# Mutations in a minibinder against a Hymenobacter STAS/SEC14 domain-containing protein

The target is a STAS/SEC14 domain-containing protein from Hymenobacter.

Target sequence: MPFSALRIYFDNPAGRVLEHPDGYVVILYHPGARVLFELQAFLQHTGQLLHRRGWHKLLSDHRAMTPFSAEERAWILDYWLTRQTEGGTAIVGAGVYPPAHLAQLPAAHLDQPAHLPGITYRFFATPEAAAAWLAQYA

Starting binder: MLKFFVIKEGGITLYYLEISKNGKLVATITAETLDDIKKKLRKFLDKNEDIQQELDPFLPAIAFSKVEVVERR

The predicted pose of the binder on its target:
């Protein structure tokens, strides 16, 4: 199913949060520079949708994303630490990236999922491969 | 790699962070407040750019990773 056919949950200059009928969240980063609070709102709405639906799967499309600034990196870590009161089960995440970005990763990250606290995460070159992988999980 | 724990015991809250590089534990950071653990982590990463670089590809995933809460009585 193309992303253009999915229901929009949230959209701002930083990104778009979409509902997939197979029971997972899809997020798309918009191109260009970001205002920090818009990135914050985009990521917070992503987490909100996962929680509201009781969904445990995420497809994240980074192909148009400007790399995170130092300020954005710091906020993401602060946000993670602040989320101590948010409940939920483990998340399975599939990230879609430009081929040039994937070529710079260690080969182990491309061949196997990474297991982070509360998330199993894998890198893909296409949304179709990411969706096929997510379909292997309940 | 980062693991974050909130330990609640006898009405006291302790924030506890394990920091690993290449699967090996390299540091632990503790604090009694959320603000202090945030400040300590930022200082640690400022001094340890290699660990920050190891985390960078996973930042989109870290935003949605869980915090472990341990309650003891």
């Amino acid at each position: 199913m193309p992303f253009s056919a999915l229901r929009i949950y949230f959209d701002n200059p930083a990104g778009r949060v979409l509902e997939h009928p197979d029971g997972y969240v899809v997020i798309l980063y918009h191109p260009g520079a970001r205002v920090l609070f818009e990135l914050q709102a985009f990521l917070q709405h992503t987490g909100q949708l996962l929680h509201r639906r009781g969904w445990h799967k995420l497809l994240s499309d980074h192909r148009a994303m400007t790399p995170f600034s130092a300020e954005e990196r710091a906020w993401i870590l602060d946000y993670w630490l602040t989320r101590q009161t948010e409940g939920g089960t483990a998340i399975v995440g599939a990230g879609v990236y430009p081929p040039a970005h994937l070529a710079q990763l260690p080969a182990a990250h491309l061949d196997q999922p990474a297991h982070l606290p509360g998330i199993t995460y894998r890198f893909f070159a296409t949304p179709e491969a990411a969706a096929a992988w997510l379909a292997q999980y309940a | 790699m980062l693991k974050f724990f909130v330990i609640k015991e006898g009405g006291i809250t302790l924030y506890y962070l394990e920091i690993s590089k290449n699967g090996k534990l390299v540091a632990t950071i503790t604090a009694e407040t959320l603000d202090d653990i945030k400040k300590k982590l930022r200082k640690f990463l400022d001094k340890n750019e290699d660990i920050q670089q190891e985390l960078d590809p996973f930042l989109p995933a870290i935003a949605f990773s869980k915090v472990e809460v341990v309650e003891r009585r």

All structures and binding outcomes here are computed, and none has been checked by experiment.

## K38V/K66E

K38V/K66E is predicted to bind much worse than the starting design. In the binder's first helix, Lys38 lies against target Asp78 and Leu81 and hydrogen-bonds to Thr82, whereas valine reaches only Asp78. Binder loop residue 66 keeps its backbone bond to target Pro117 but leaves Gly88. Lost packing at either site may contribute.

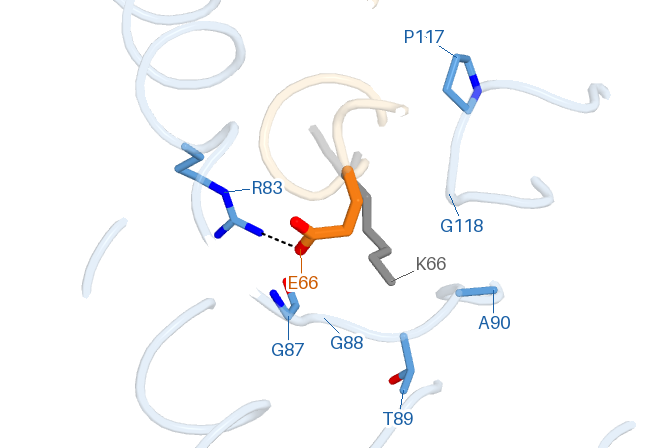
K66E near target Gly88 and Pro117, with the old side chain gray, the new one orange and target residues blue. Here and below, any dashes link polar atoms that lie close in one sampled model; the text goes by what most predictions agree on, which may be fewer bonds.

## L41V/L59A

L41V/L59A is computed to be strongly unfavorable. Leu59, in the binder's second helix, spans target Phe68, Arg73, Ile76 and Leu77. Alanine retains only Phe68, probably leaving this largely hydrophobic patch underfilled, although binder Val41, now against target Leu81, may also matter.

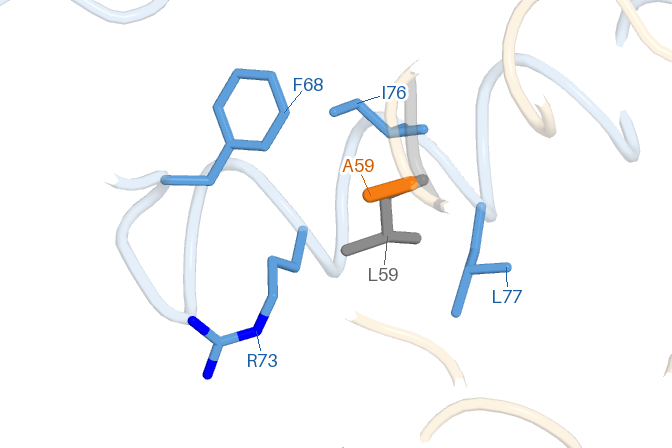
L59A with target Phe68, Arg73, Ile76 and Leu77.

## K3I/Y15R/D56M

Predicted binding is much worse with K3I/Y15R/D56M. Binder Asp56 forms a salt bridge with target Arg73, which neutral methionine can only rest against. Binder strand positions 3 and 15 have little or no target contact before or after, but nearby residues lose packing on target Trp80, Leu81 and Leu116. Either loss could be costly.

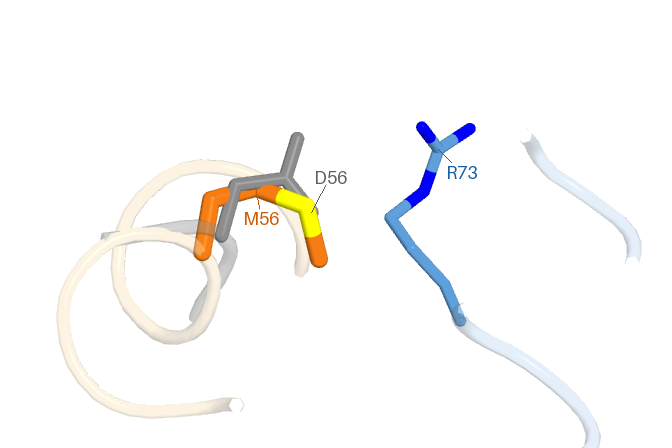
D56M beside target Arg73.

## K66N/E68K

K66N/E68K is predicted to bind better and becomes the running best. In the binder's loop, Asn66 stays against target Gly88 but gives up the backbone bond to Pro117. Binder Lys68 grazes target Gln84 and Thr85, where glutamate had no lasting contact. These contacts do not readily explain the gain.

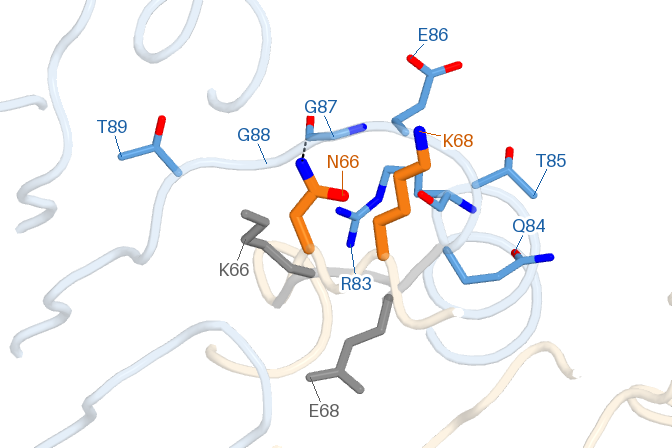
K66N/E68K along the target loop from Arg83 to Thr89.

## L2M/A63L

The L2M/A63L candidate is computed to be unfavorable. Binder Met2 meets target Trp80 as leucine did. Binder Leu63 adds packing on target Leu43, Ile76 and Tyr79, but its neighbor Phe64 loses Leu43, suggesting that the two side chains compete for space.

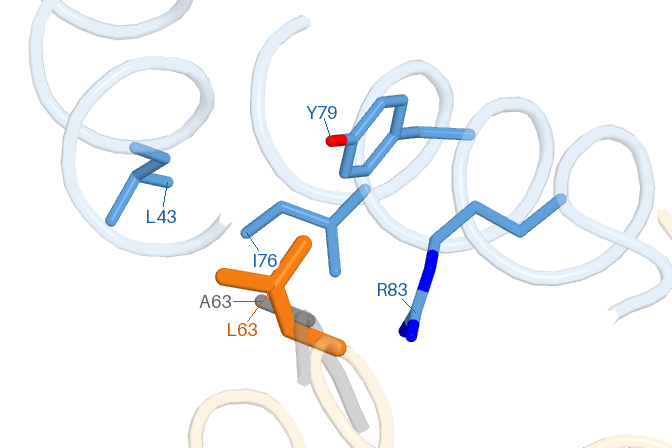
A63L with target Leu43, Ile76, Tyr79 and Arg83.

## F4Y/I62L/S65A

F4Y/I62L/S65A is computed to be favorable and joins K66N/E68K in the running best. On the binder's first strand, Tyr4 keeps target Trp80 and Leu81, trades Gln84 for Pro117, and hydrogen-bonds to the Leu81 backbone, presumably through its hydroxyl. Binder Leu62 keeps target Trp80 and adds Leu116, losing a backbone bond to Arg83. Binder Ala65 exchanges serine's hydrogen bond to target Pro117 for packing on Gly118 and Ile119. A closer nonpolar fit is plausible, though no single mutation can be credited.

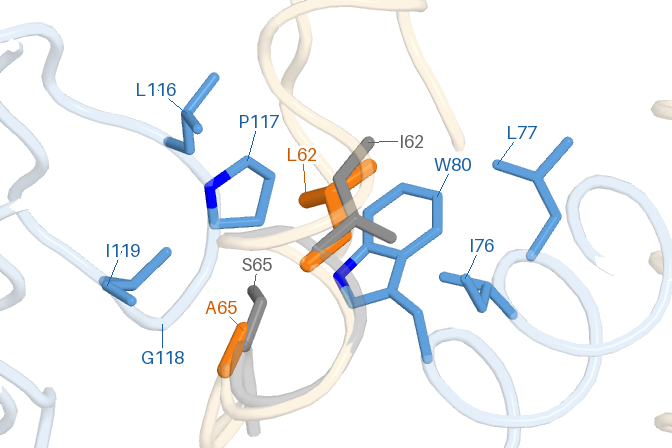
S65A and I62L near target Trp80, Leu116, Gly118 and Ile119.

## Y4T/P60L/V67T

Y4T/P60L/V67T is predicted to bind much worse than the running best. The mutations remove the binder's Tyr4 ring from target Trp80, Leu81 and Pro117, replace the rigid Pro60 against target His62 and Phe68, and alter the lightly engaged Val67. The binder cannot be placed reliably, so its new contacts are unknown.

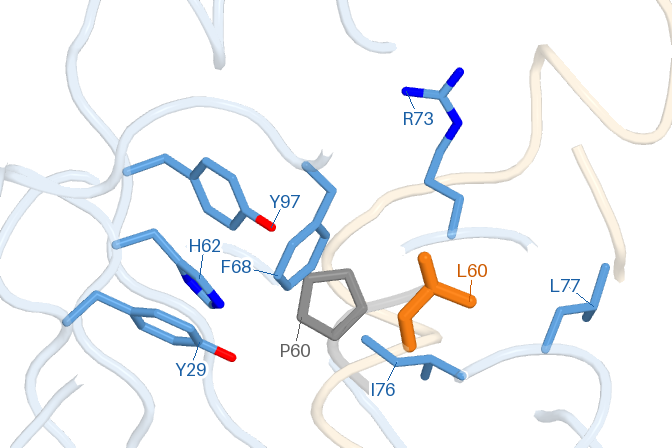
P60L with target Tyr29, His62, Phe68 and Tyr97.

## V6N/A61M

For V6N/A61M, the computed effect is strongly unfavorable. Binder Asn6 loses valine's contact with target Gln84. Binder Met61 keeps target Ile119 and Tyr121 and extends to Leu58 and Gly93, while binder Tyr4 loses its hydrogen bond. Extra bulk at 61 may disturb how the binder sits.

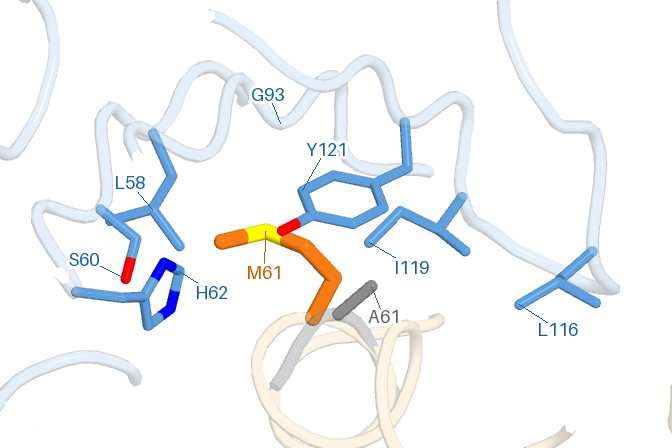
A61M among target Leu58, Gly93, Ile119 and Tyr121.

## A61N/N66T

A61N/N66T is predicted to bind much worse. In the running best, binder Asn66 hydrogen-bonds to target Arg83 and the Thr89 backbone, touches Ile91 and pairs backbones with Gly118. Threonine only brushes this region. Binder Asn61 puts a polar amide where alanine met target Ile119 and Tyr121, so both mutations plausibly carry a cost.

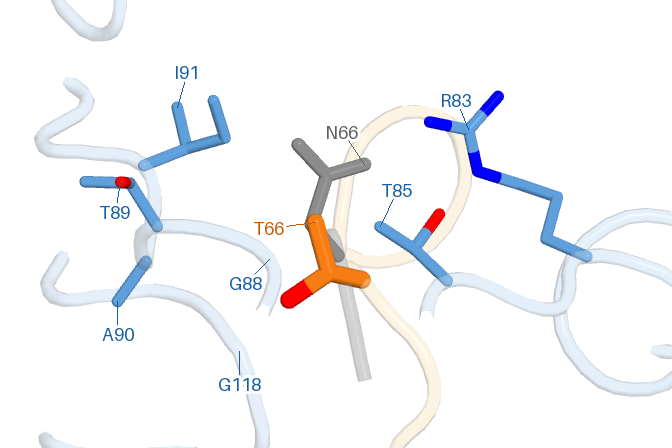
N66T near target Arg83, Thr89, Ile91 and Gly118.

## L2K/V67I

The L2K/V67I pair is computed to be highly unfavorable. Binder Leu2 covers target Trp80 and Pro117, whereas charged lysine finds no stable partner. Binder Ile67 settles against Trp80, which valine only skimmed, but binder Tyr4 loses target Leu81. The first strand appears to loosen its hold.

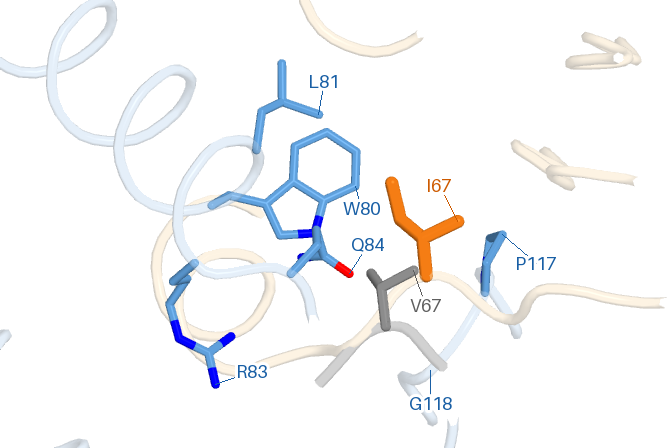
V67I with target Trp80, Arg83, Gln84 and Pro117.

## K38G/P57Y

Much worse binding is predicted for K38G/P57Y. Glycine removes the binder's Lys38 packing on target Asp78 and Leu81 and may destabilize the first helix. Binder Tyr57 keeps target Leu105 and gains Pro106, His109 and a hydrogen bond to the Gln104 backbone, but abandons proline's contact with Phe123.

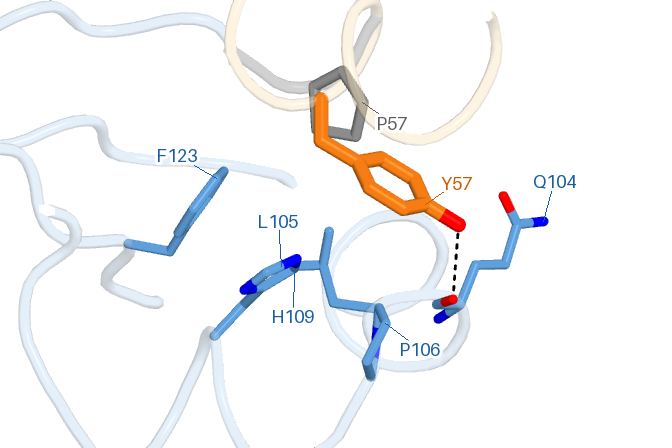
P57Y beside target Gln104, Leu105, Pro106, His109 and Phe123.

## F58N/L62V

F58N/L62V is computed to be strongly unfavorable. Binder Phe58 lies across target His109, Ala114, Leu116 and Phe123; asparagine keeps only Phe123 of these and hydrogen-bonds to Tyr97. Binder Val62 leaves target Trp80 and Leu116 for Ile119. The binder shifts position, perhaps because its second helix has lost hydrophobic bulk.

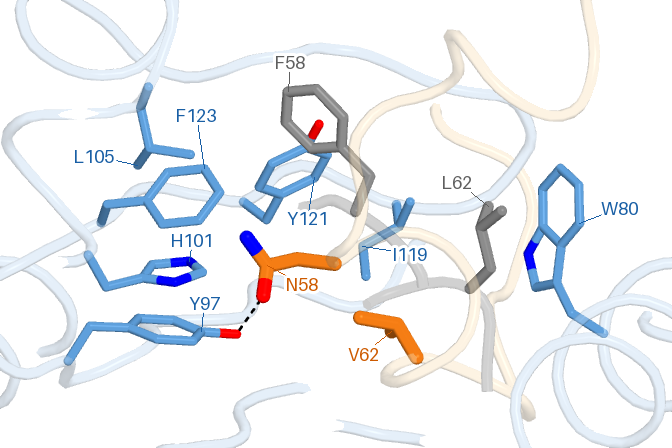
F58N/L62V with target Trp80, Tyr97, Ile119 and Phe123.

## Y15L/P57W/A63M

The Y15L/P57W/A63M candidate is predicted to bind much worse. Like tyrosine, binder Trp57 exchanges target Phe123 for Pro106 and His109. Binder Met63 reaches target Leu43, Trp75, Ile76 and Tyr79, while binder Leu15 loses a faint contact with target Gln84. The binder's Tyr4 hydrogen bond also disappears, suggesting that a bulkier helix disrupts the fit elsewhere.

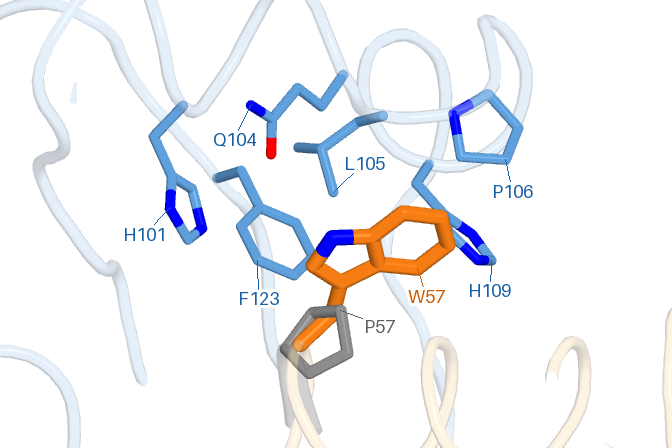
P57W near target Leu105, Pro106, His109 and Phe123.

## L2F/L59F

L2F/L59F is computed to be unfavorable. Each binder phenylalanine keeps leucine's target partners: Trp80 and Pro117 for position 2, and Phe68, Arg73, Ile76 and Leu77 for position 59. Contacts elsewhere are both gained and lost, leaving the cause unclear.

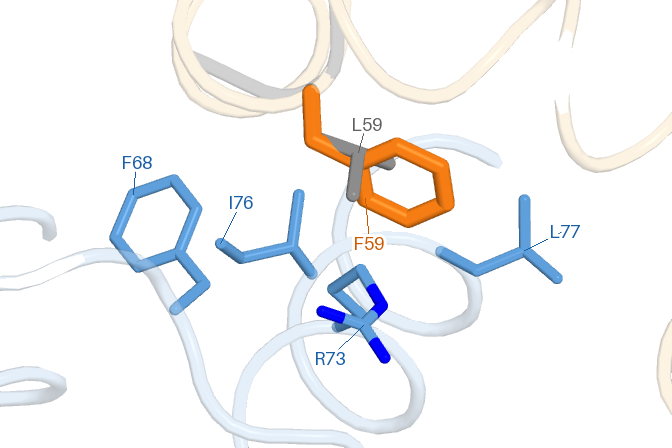
L59F among target Phe68, Arg73, Ile76 and Leu77.

## Y4M/P57Y/N66K

With Y4M/P57Y/N66K, the design is predicted to bind much worse. Binder Met4 retains only packing on target Leu81, and binder Tyr57 again leaves target Phe123. Binder Lys66 replaces asparagine's network with contact to target Thr85 and a backbone bond to Pro117. Any of the three could contribute.

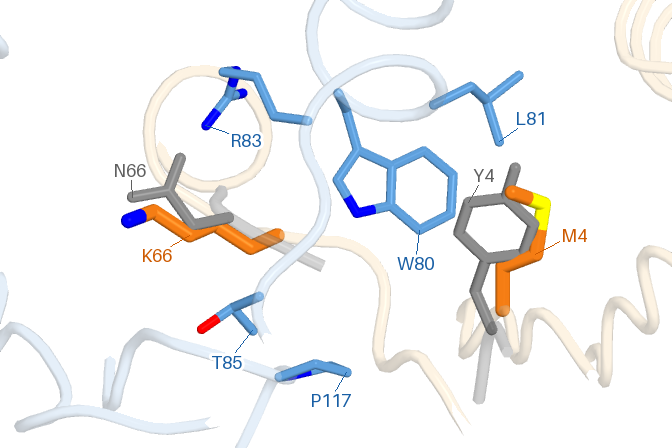
N66K and Y4M near target Trp80, Leu81, Thr85 and Pro117, with the old binder overlaid on the new pose.

## R42K/N66D/V67A

R42K/N66D/V67A is computed to be unfavorable. Binder Lys42 keeps arginine's charge yet loses the salt bridge to target Asp78. Binder Asp66 forms one with target Arg83 and bonds to Thr85 and Pro117, but leaves Thr89, Ile91 and Gly118. Binder Ala67 adds a backbone bond to target Arg83 and packing on Gln84. The new interactions apparently do not offset those lost.

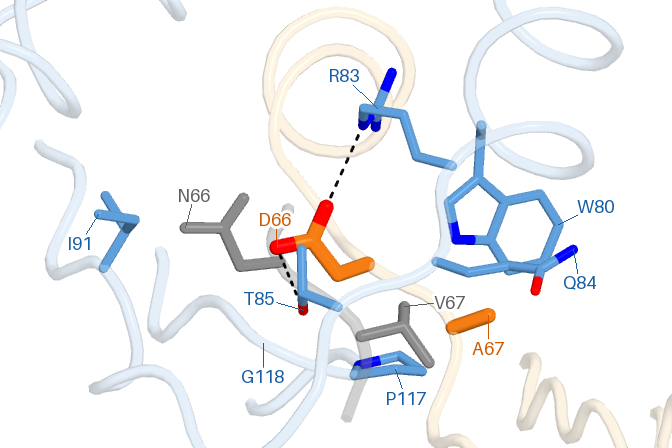
N66D/V67A with target Arg83, Gln84, Thr85 and Pro117.

## The resulting design

The best design overall carries F4Y/I62L/S65A/K66N/E68K and is predicted to bind much better than the start, with a confidently modeled interface.

Final binder: MLKYFVIKEGGITLYYLEISKNGKLVATITAETLDDIKKKLRKFLDKNEDIQQELDPFLPALAFANVKVVERR

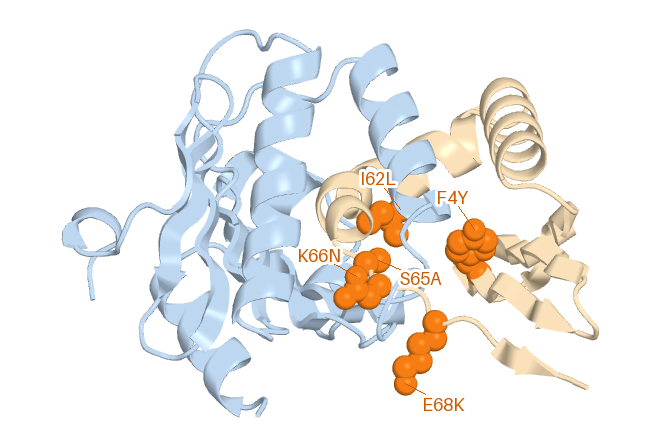
The final complex, with the target pale blue, the binder pale orange and side chains that differ from the start as orange spheres.

## What the predictions favor

The predictions favor a closely fitted, hydrophobic second helix in the binder: Pro57 and Phe58 against target Phe123, Leu59 and Pro60 against target Phe68, Leu62 between target Trp80 and Leu116, and Phe64 by target Leu43 and Leu58. Small alanines suit binder positions 61, 63 and 65.

Around this core, binder Leu2, Tyr4 and Lys38 cover the target's Trp80 and Leu81 patch, and binder Asn66 supplies a neutral amide for target Arg83 and Thr89. Salt bridges join binder Asp56 to target Arg73 and binder Arg42 to target Asp78.

The predictions disfavor candidates that enlarge binder positions 57, 61 or 63, shrink 38 or 58, resize Leu59, charge position 2, remove the Tyr4 ring or break either salt bridge. Because the mutations come in groups, each preference for a single position remains an inference.